Side-chain choices for a nanobody against a Fibrobacteraceae protein

A surface that mixes aromatic rings with charged groups poses a chemical problem: a binder must displace water from it while compensating any polar atoms it buries. Here that surface belongs to the major paralogous domain-containing protein from Fibrobacteraceae, and the binder is a nanobody. All structures and effects on binding are computed rather than measured.

The target sequence: MMQKFQTKEEIKNEKPHTTIHRSRRRFRLRRKWLKRHVHRPRDGQTYKTVQIGNQTWMAENLNYETANSYCYEDKPANCHKYGRLYTWAAAMQACPDGWHLPSDAEWETLITAVGGEDVAGLKLKSTSGWYNDGNGTDEYGFSVLPAGYRNGDGDYLNAGKDATFWSSTEYRSYIAYSWNFCSDDETVSSGFLFVASGTPVCEV

The starting nanobody: EVQLVESGGGLVQPGRSLTLSCAASGFTLSGFQVGWYRQAPGKQRELVAAIIRGATFEADSVKGRFTISRDNAKNSIYLQMNSLRPEDTALYYCAAFNAFRKKEYWGQGTQVTVSS

Predicted starting complex, target first:
Amino acid sequence: MMQKFQTKEEIKNEKPHTTIHRSRRRFRLRRKWLKRHVHRPRDGQTYKTVQIGNQTWMAENLNYETANSYCYEDKPANCHKYGRLYTWAAAMQACPDGWHLPSDAEWETLITAVGGEDVAGLKLKSTSGWYNDGNGTDEYGFSVLPAGYRNGDGDYLNAGKDATFWSSTEYRSYIAYSWNFCSDDETVSSGFLFVASGTPVCEV
Amino acid sequence: EVQLVESGGGLVQPGRSLTLSCAASGFTLSGFQVGWYRQAPGKQRELVAAIIRGATFEADSVKGRFTISRDNAKNSIYLQMNSLRPEDTALYYCAAFNAFRKKEYWGQGTQVTVSS
């Protein structure tokens, strides 16, 4: 289990900010506070982050290629669109230093901070891409994408309709908690998946 | 009124087969994740097989010998047990779970005894 740390990248509030060598200025505060990023040397990718309550979250699905991670329907274009789907064990190991797979308690804290489970789906889903116009307001910049998942038999399911994220909290042998967003629902709820399933990863 | 009722247990010789059934009443099974558990005397209850979001699991001790299935039209869950061994002797429970509503229903169990 990776420990939770603040990223070493530019912490927002400062301008993270392009203008280190130009001049410092209070007037150079841009919207960087809302669009902080972390660069991952292992995959060369830069991920958006957001502050929600007292937590800093990745606002993009992880796309680090490692063993036991998959593109939806095994198509590389789907990795660009949705990030990768990770088995639970892969998800537990995939986060860079300073980040980790969220526990159930950390998911619950996020959900409470945005107004509770009855509205968190509406508020956290992206503003486009959800089946049947089931989009959210995305008012926190969290941008949940409907990446679907890979079940324990290796079938890909529900891209466009479902976002299922791992929790680091194990439920029973071979089964871990997940957190689900659906196109036809403004809520978010906990669920279960076999640990061999593949889901997107949203780090905190 | 909500019940899961197991049937099909009994005394069988090693190497034989048995089919356990579990009928749900008072609720619609299709919205639930399902599983079979077993508990041998003096042991902890252990997961034998489950269906979660369309995927199946079979414990290593029974893999290749036991198969879980469900028939939502009959509101029922099944466990086909082939090549039974004495170590499969246990009280077998079916269970249904719905995490969204924090519902967890269990049957009373059906005894399976594998002995010559």

Numbering runs sequentially along each chain and follows no antibody scheme. Each round mutates the parent sequence, the best binder so far, and is judged against it.

Round 1 changes R to Y at position 53 and A to I at position 99. By the model's reckoning, this variant is a far weaker binder, so the parent stays. In the parent, R53 of the CDR2 loop forms a salt bridge with target D162 and hydrogen bonds with target T164 and N180, while A99 of CDR3 lies against target G191 and F192. The variant cannot be placed reliably, so lost charge and added bulk are only possible causes.

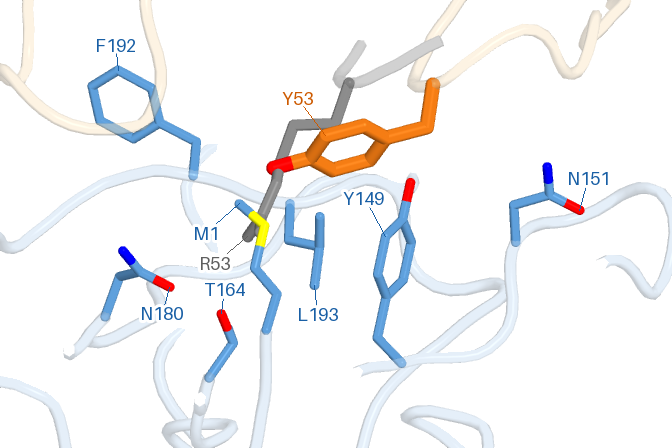
R to Y at position 53 near target Y149, T164 and N180, with the old side chain gray, the new one orange and target residues blue. Each close-up shows one of several predicted models, with close polar atoms joined by dashes; only those that persist from model to model count as bonds in the text.

Round 2 changes F to K at position 57 and F to R at position 100. The predicted outcome is a large improvement, and both mutations are kept. Position 57, in CDR2, still rests on target Y174 and F194. In CDR3, R100 retains the contact with target S189 and adds salt bridges to target E117 and D118. That charge pairing plausibly helps, though neither mutation is tested alone.

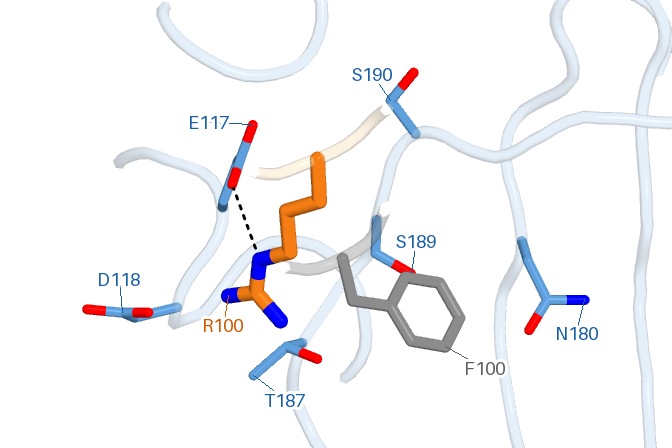
F to R at position 100, with target E117, D118 and S189.

Round 3 changes A to E at position 55 and R to E at position 101. With these included, the binder is expected to track the parent closely, and neither is kept. E55 gains a hydrogen bond to the backbone of target G152 but sits near the like charge of target D153, so the effects may cancel. Position 101 makes no consistent contact either way.

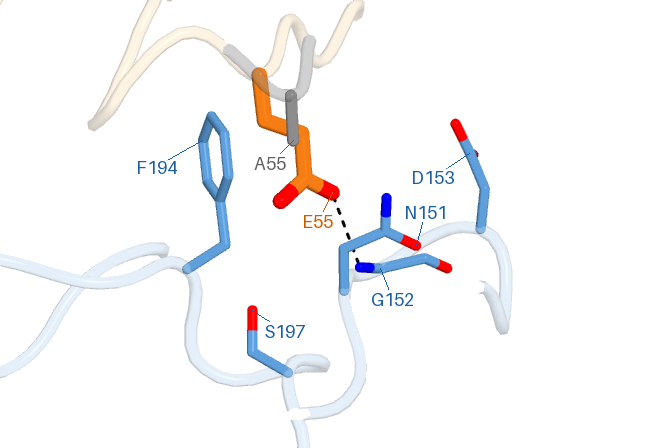
A to E at position 55, with target N151, G152 and D153.

Round 4 changes I to R at position 51 and E to T at position 104. Carrying these, the nanobody is predicted to bind far worse, and the parent stands. I51 only grazes target F194, whereas E104 in CDR3 hydrogen-bonds to target Y171 and pairs with target R172. Short, neutral threonine cannot replace that salt bridge, but without a reliable bound structure the explanation is tentative.

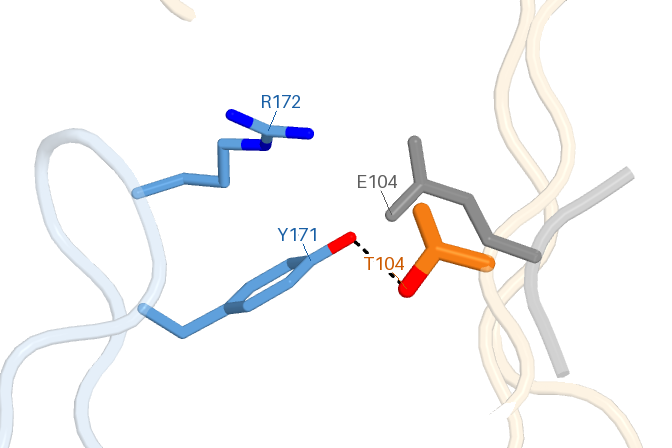
E to T at position 104, with target Y171 and R172.

Round 5 changes R to Q at position 53 and E to W at position 104. The model rates this variant a far weaker binder, and it is dropped. The mutations remove the charged partners of target D162 and R172 together. That is a likely cause, although once more no trustworthy placement emerges.

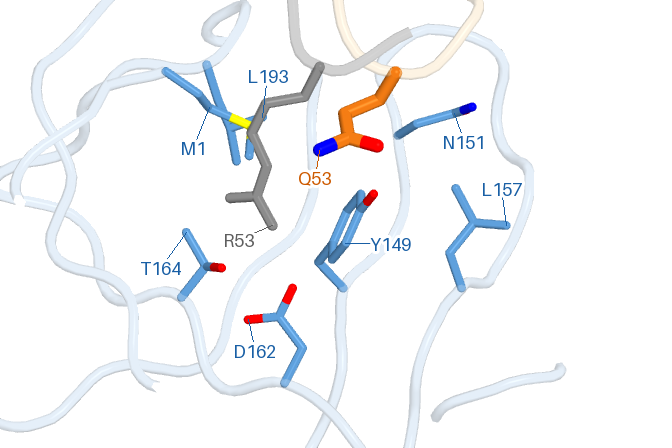
R to Q at position 53, with target Y149, D162 and T164.

Round 6 changes F to Y at position 97 and K to N at position 102, both in CDR3. The computed outcome is a steep decline, so the parent stays. F97 touches target Y171 and F192, while tyrosine keeps only the latter. N102 gives up a salt bridge to target E108, and the binder shifts on the surface. Either loss could be responsible.

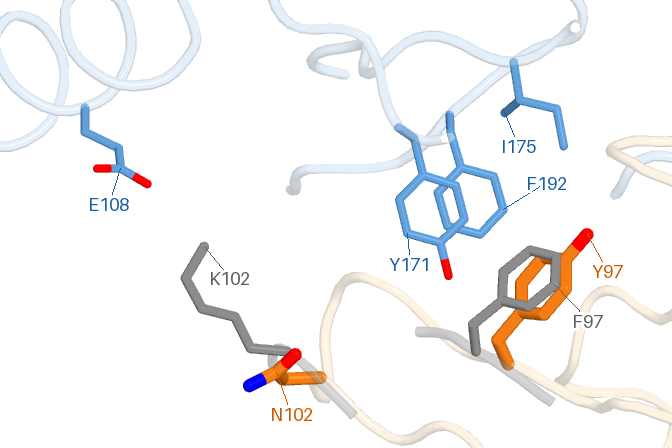
F to Y at position 97 and K to N at position 102, with target E108, Y171 and F192.

Round 7 changes T to S at position 56 and R to T at position 100. With this pair, the binder is expected to underperform the parent, which is retained. Position 56 stays marginal to the interface. T100 hydrogen-bonds to the backbone of target S190 but loses the salt bridges to target E117 and D118, apparently a poor trade.

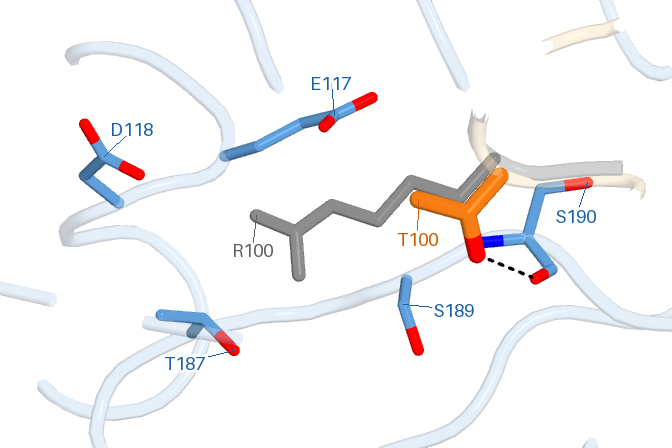
R to T at position 100, with target E117, D118 and S190.

Round 8 changes K to M at position 57 and N to S at position 98. Carrying both, the nanobody is predicted to bind better and becomes the parent sequence. Methionine meets the same target rings as lysine, Y174 and F194, and may suit them better because it is uncharged. Position 98 still only brushes target F192. Elsewhere, binder F97 gains contact with target I175, and binder R100 loses its bridge to target E117.

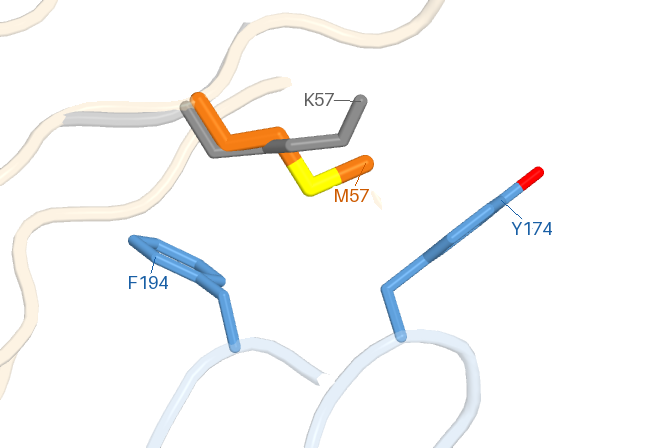
K to M at position 57, with target Y174 and F194.

Round 9 changes A to I at position 50 and F to Y at position 97. By the model's estimate, the variant is a far weaker binder and is discarded. Position 50 still touches target F194, but Y97 loses target Y171 and I175. Tyrosine has now appeared in two large declines, suggesting that its hydroxyl fits poorly among these rings, though it never appears alone.

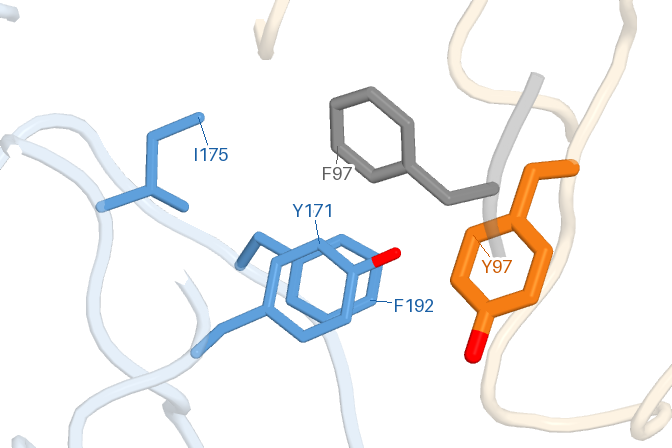
F to Y at position 97, with target Y171, I175 and F192.

Round 10 changes M to I at position 57 and S to V at position 98. The predicted result is a decline, leaving the parent in place. I57 still meets target Y174 and F194, and V98 remains peripheral, so their contacts do not explain it. Both new side chains branch close to the backbone, which might constrain the loops.

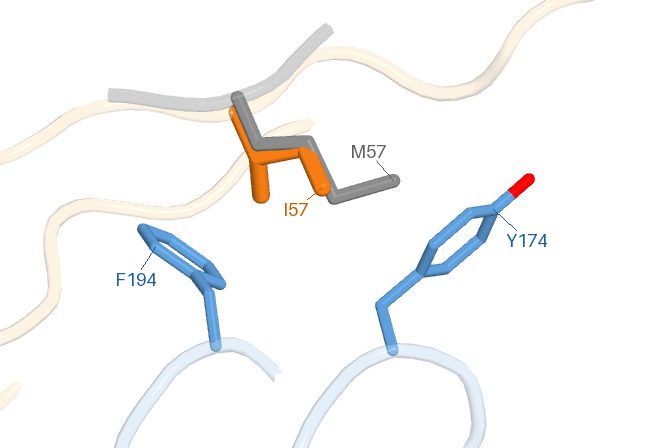
M to I at position 57, with target Y174 and F194.

Round 11 changes F to V at position 97 and S to M at position 98. With these present, the binder is expected to fall short of the parent, and neither is kept. V97 holds target F192 but loses target Y171 and I175, probably because it is too short to span them. M98 finds no lasting contact.

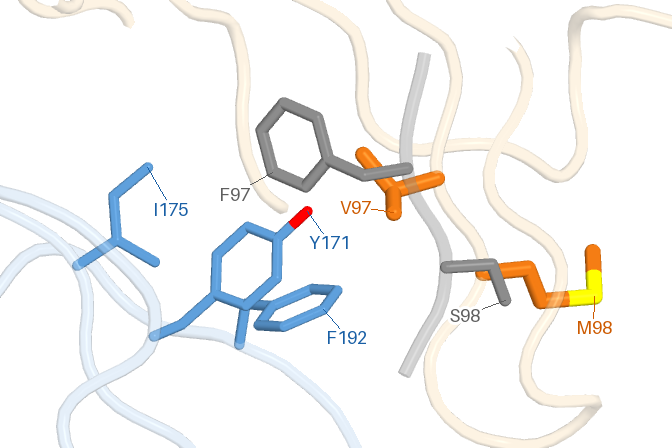
F to V at position 97 and S to M at position 98, with target Y171, I175 and F192.

Round 12 changes R to L at position 53 and T to W at position 56. So altered, the nanobody binds far worse in the model, and the parent stays. L53 keeps target L193 but loses target Y149 and the polar links to target D162 and T164. W56 adds almost no contact, and the binder shifts. Hydrophobic contact alone seems unable to replace the arginine.

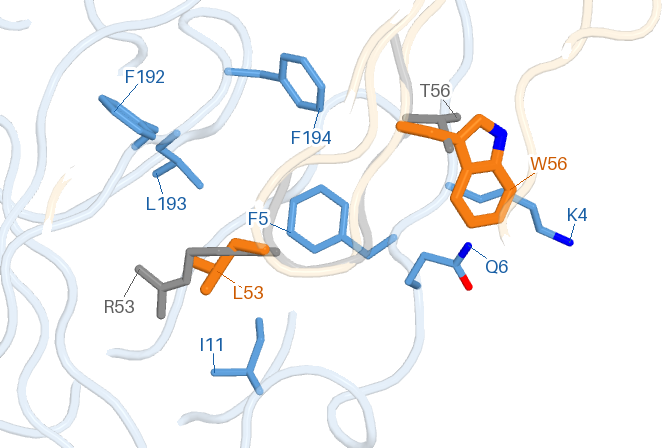
R to L at position 53 and T to W at position 56, with the old binder overlaid on the new pose near target F192, L193 and F194.

Round 13 changes Q to L at position 33 and M to W at position 57. The model judges this variant a weaker binder, and it is set aside. L33, in CDR1, now packs against target I175 and F192, and W57 keeps target Y174 and F194. However, binder R53, F97 and R100 each lose a contact, hinting that the new side chains unsettle the wider fit.

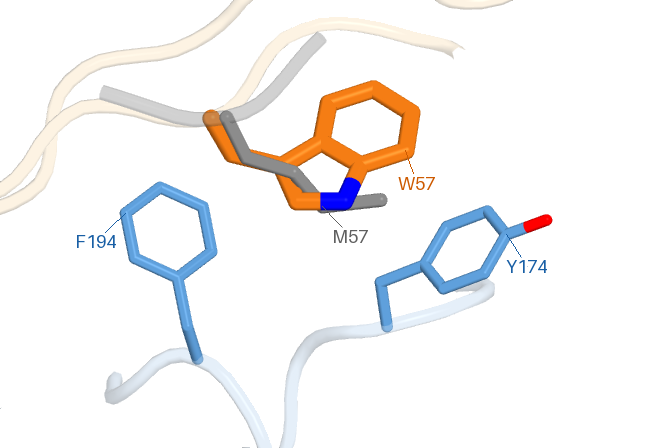
M to W at position 57, with target Y174 and F194.

Round 14 changes T to K at position 56 and F to M at position 97. The computed outcome is essentially no change, so the parent remains. K56 hardly reaches the target. M97 loses target I175 but still spans target Y171 and F192, suggesting that a long nonpolar side chain can stand in for the ring.

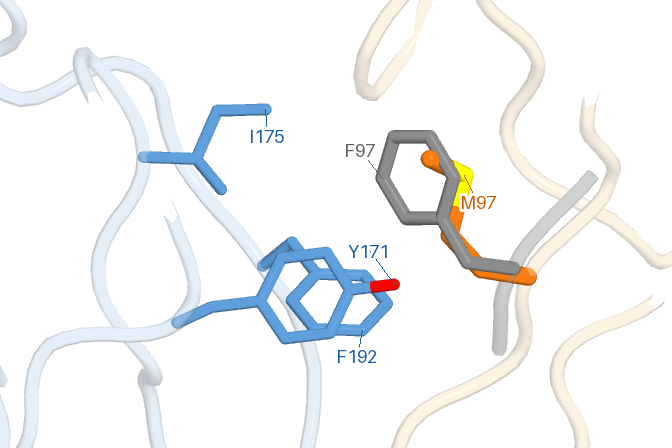
F to M at position 97, with target Y171, I175 and F192.

Round 15 changes Q to D at position 33 and M to L at position 57. With both included, the binder is predicted to outbind the parent and replaces it. D33 only skims target F192, as glutamine does, and L57 keeps target Y174 and F194. Leucine may fit those rings more snugly, but no new contact accounts for the gain.

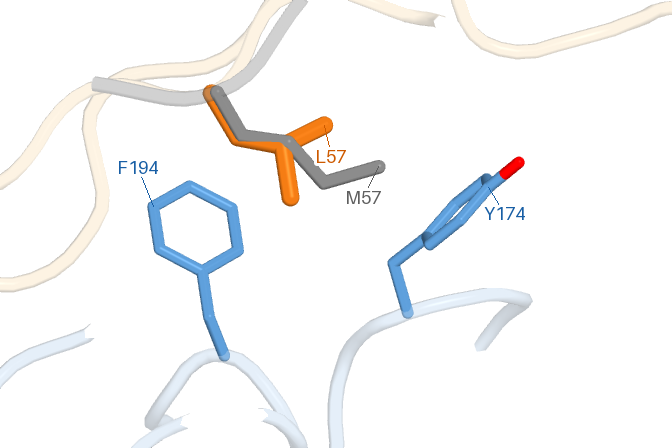
M to L at position 57, with target Y174 and F194.

Round 16 changes I to F at position 52 and R to S at position 100. Carrying these, the nanobody is predicted to bind far worse, and both are dropped. I52, in CDR2, nestles among target I175, F192, L193 and F194, and phenylalanine loses L193. S100 retains little of the contact with target S189, while binder F97 and A99 also shed contacts. Crowding at 52, lost reach at 100, or both may be responsible.

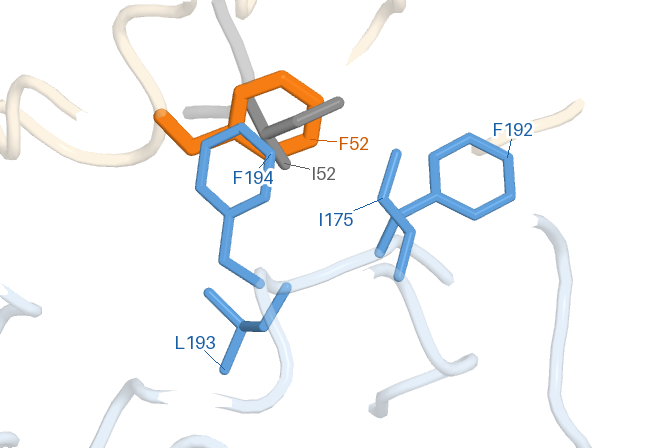
I to F at position 52, with target I175, F192, L193 and F194.

The best design overall comes from round 15 and is predicted to bind far better than the start, from which it differs by D33, L57, S98 and R100.

Its sequence: EVQLVESGGGLVQPGRSLTLSCAASGFTLSGFDVGWYRQAPGKQRELVAAIIRGATLEADSVKGRFTISRDNAKNSIYLQMNSLRPEDTALYYCAAFSARRKKEYWGQGTQVTVSS

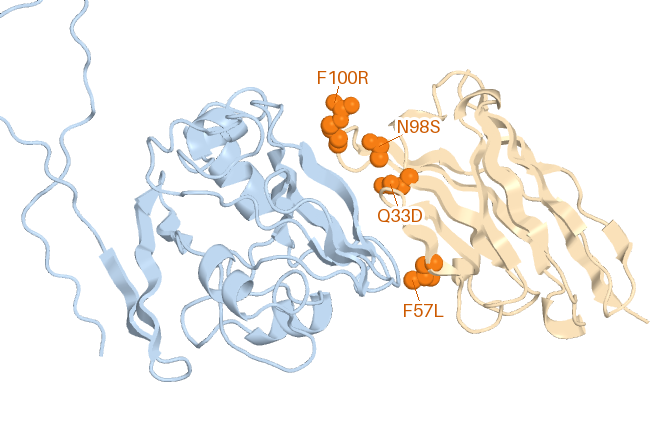
The final complex, with the target pale blue, the binder pale orange and side chains that differ from the start as orange spheres.

The predictions favor a nonpolar center with well-placed charges around it. Binder I52, L57, F97 and A99 cover the target's patch around Y171, Y174, I175, F192 and F194. Position 57 fares best with leucine, and position 97 with phenylalanine or methionine. Around them, binder R53, K102 and E104 pair with target D162, E108 and R172, respectively. Arginine is also favored at binder position 100, although its salt bridges are absent from the final model.

Because mutations come in pairs, individual preferences remain inferences. With that caution, the predictions argue against removing those charges, enlarging positions 50, 52 or 99, placing isoleucine or tryptophan at 57, or placing tyrosine or valine at 97.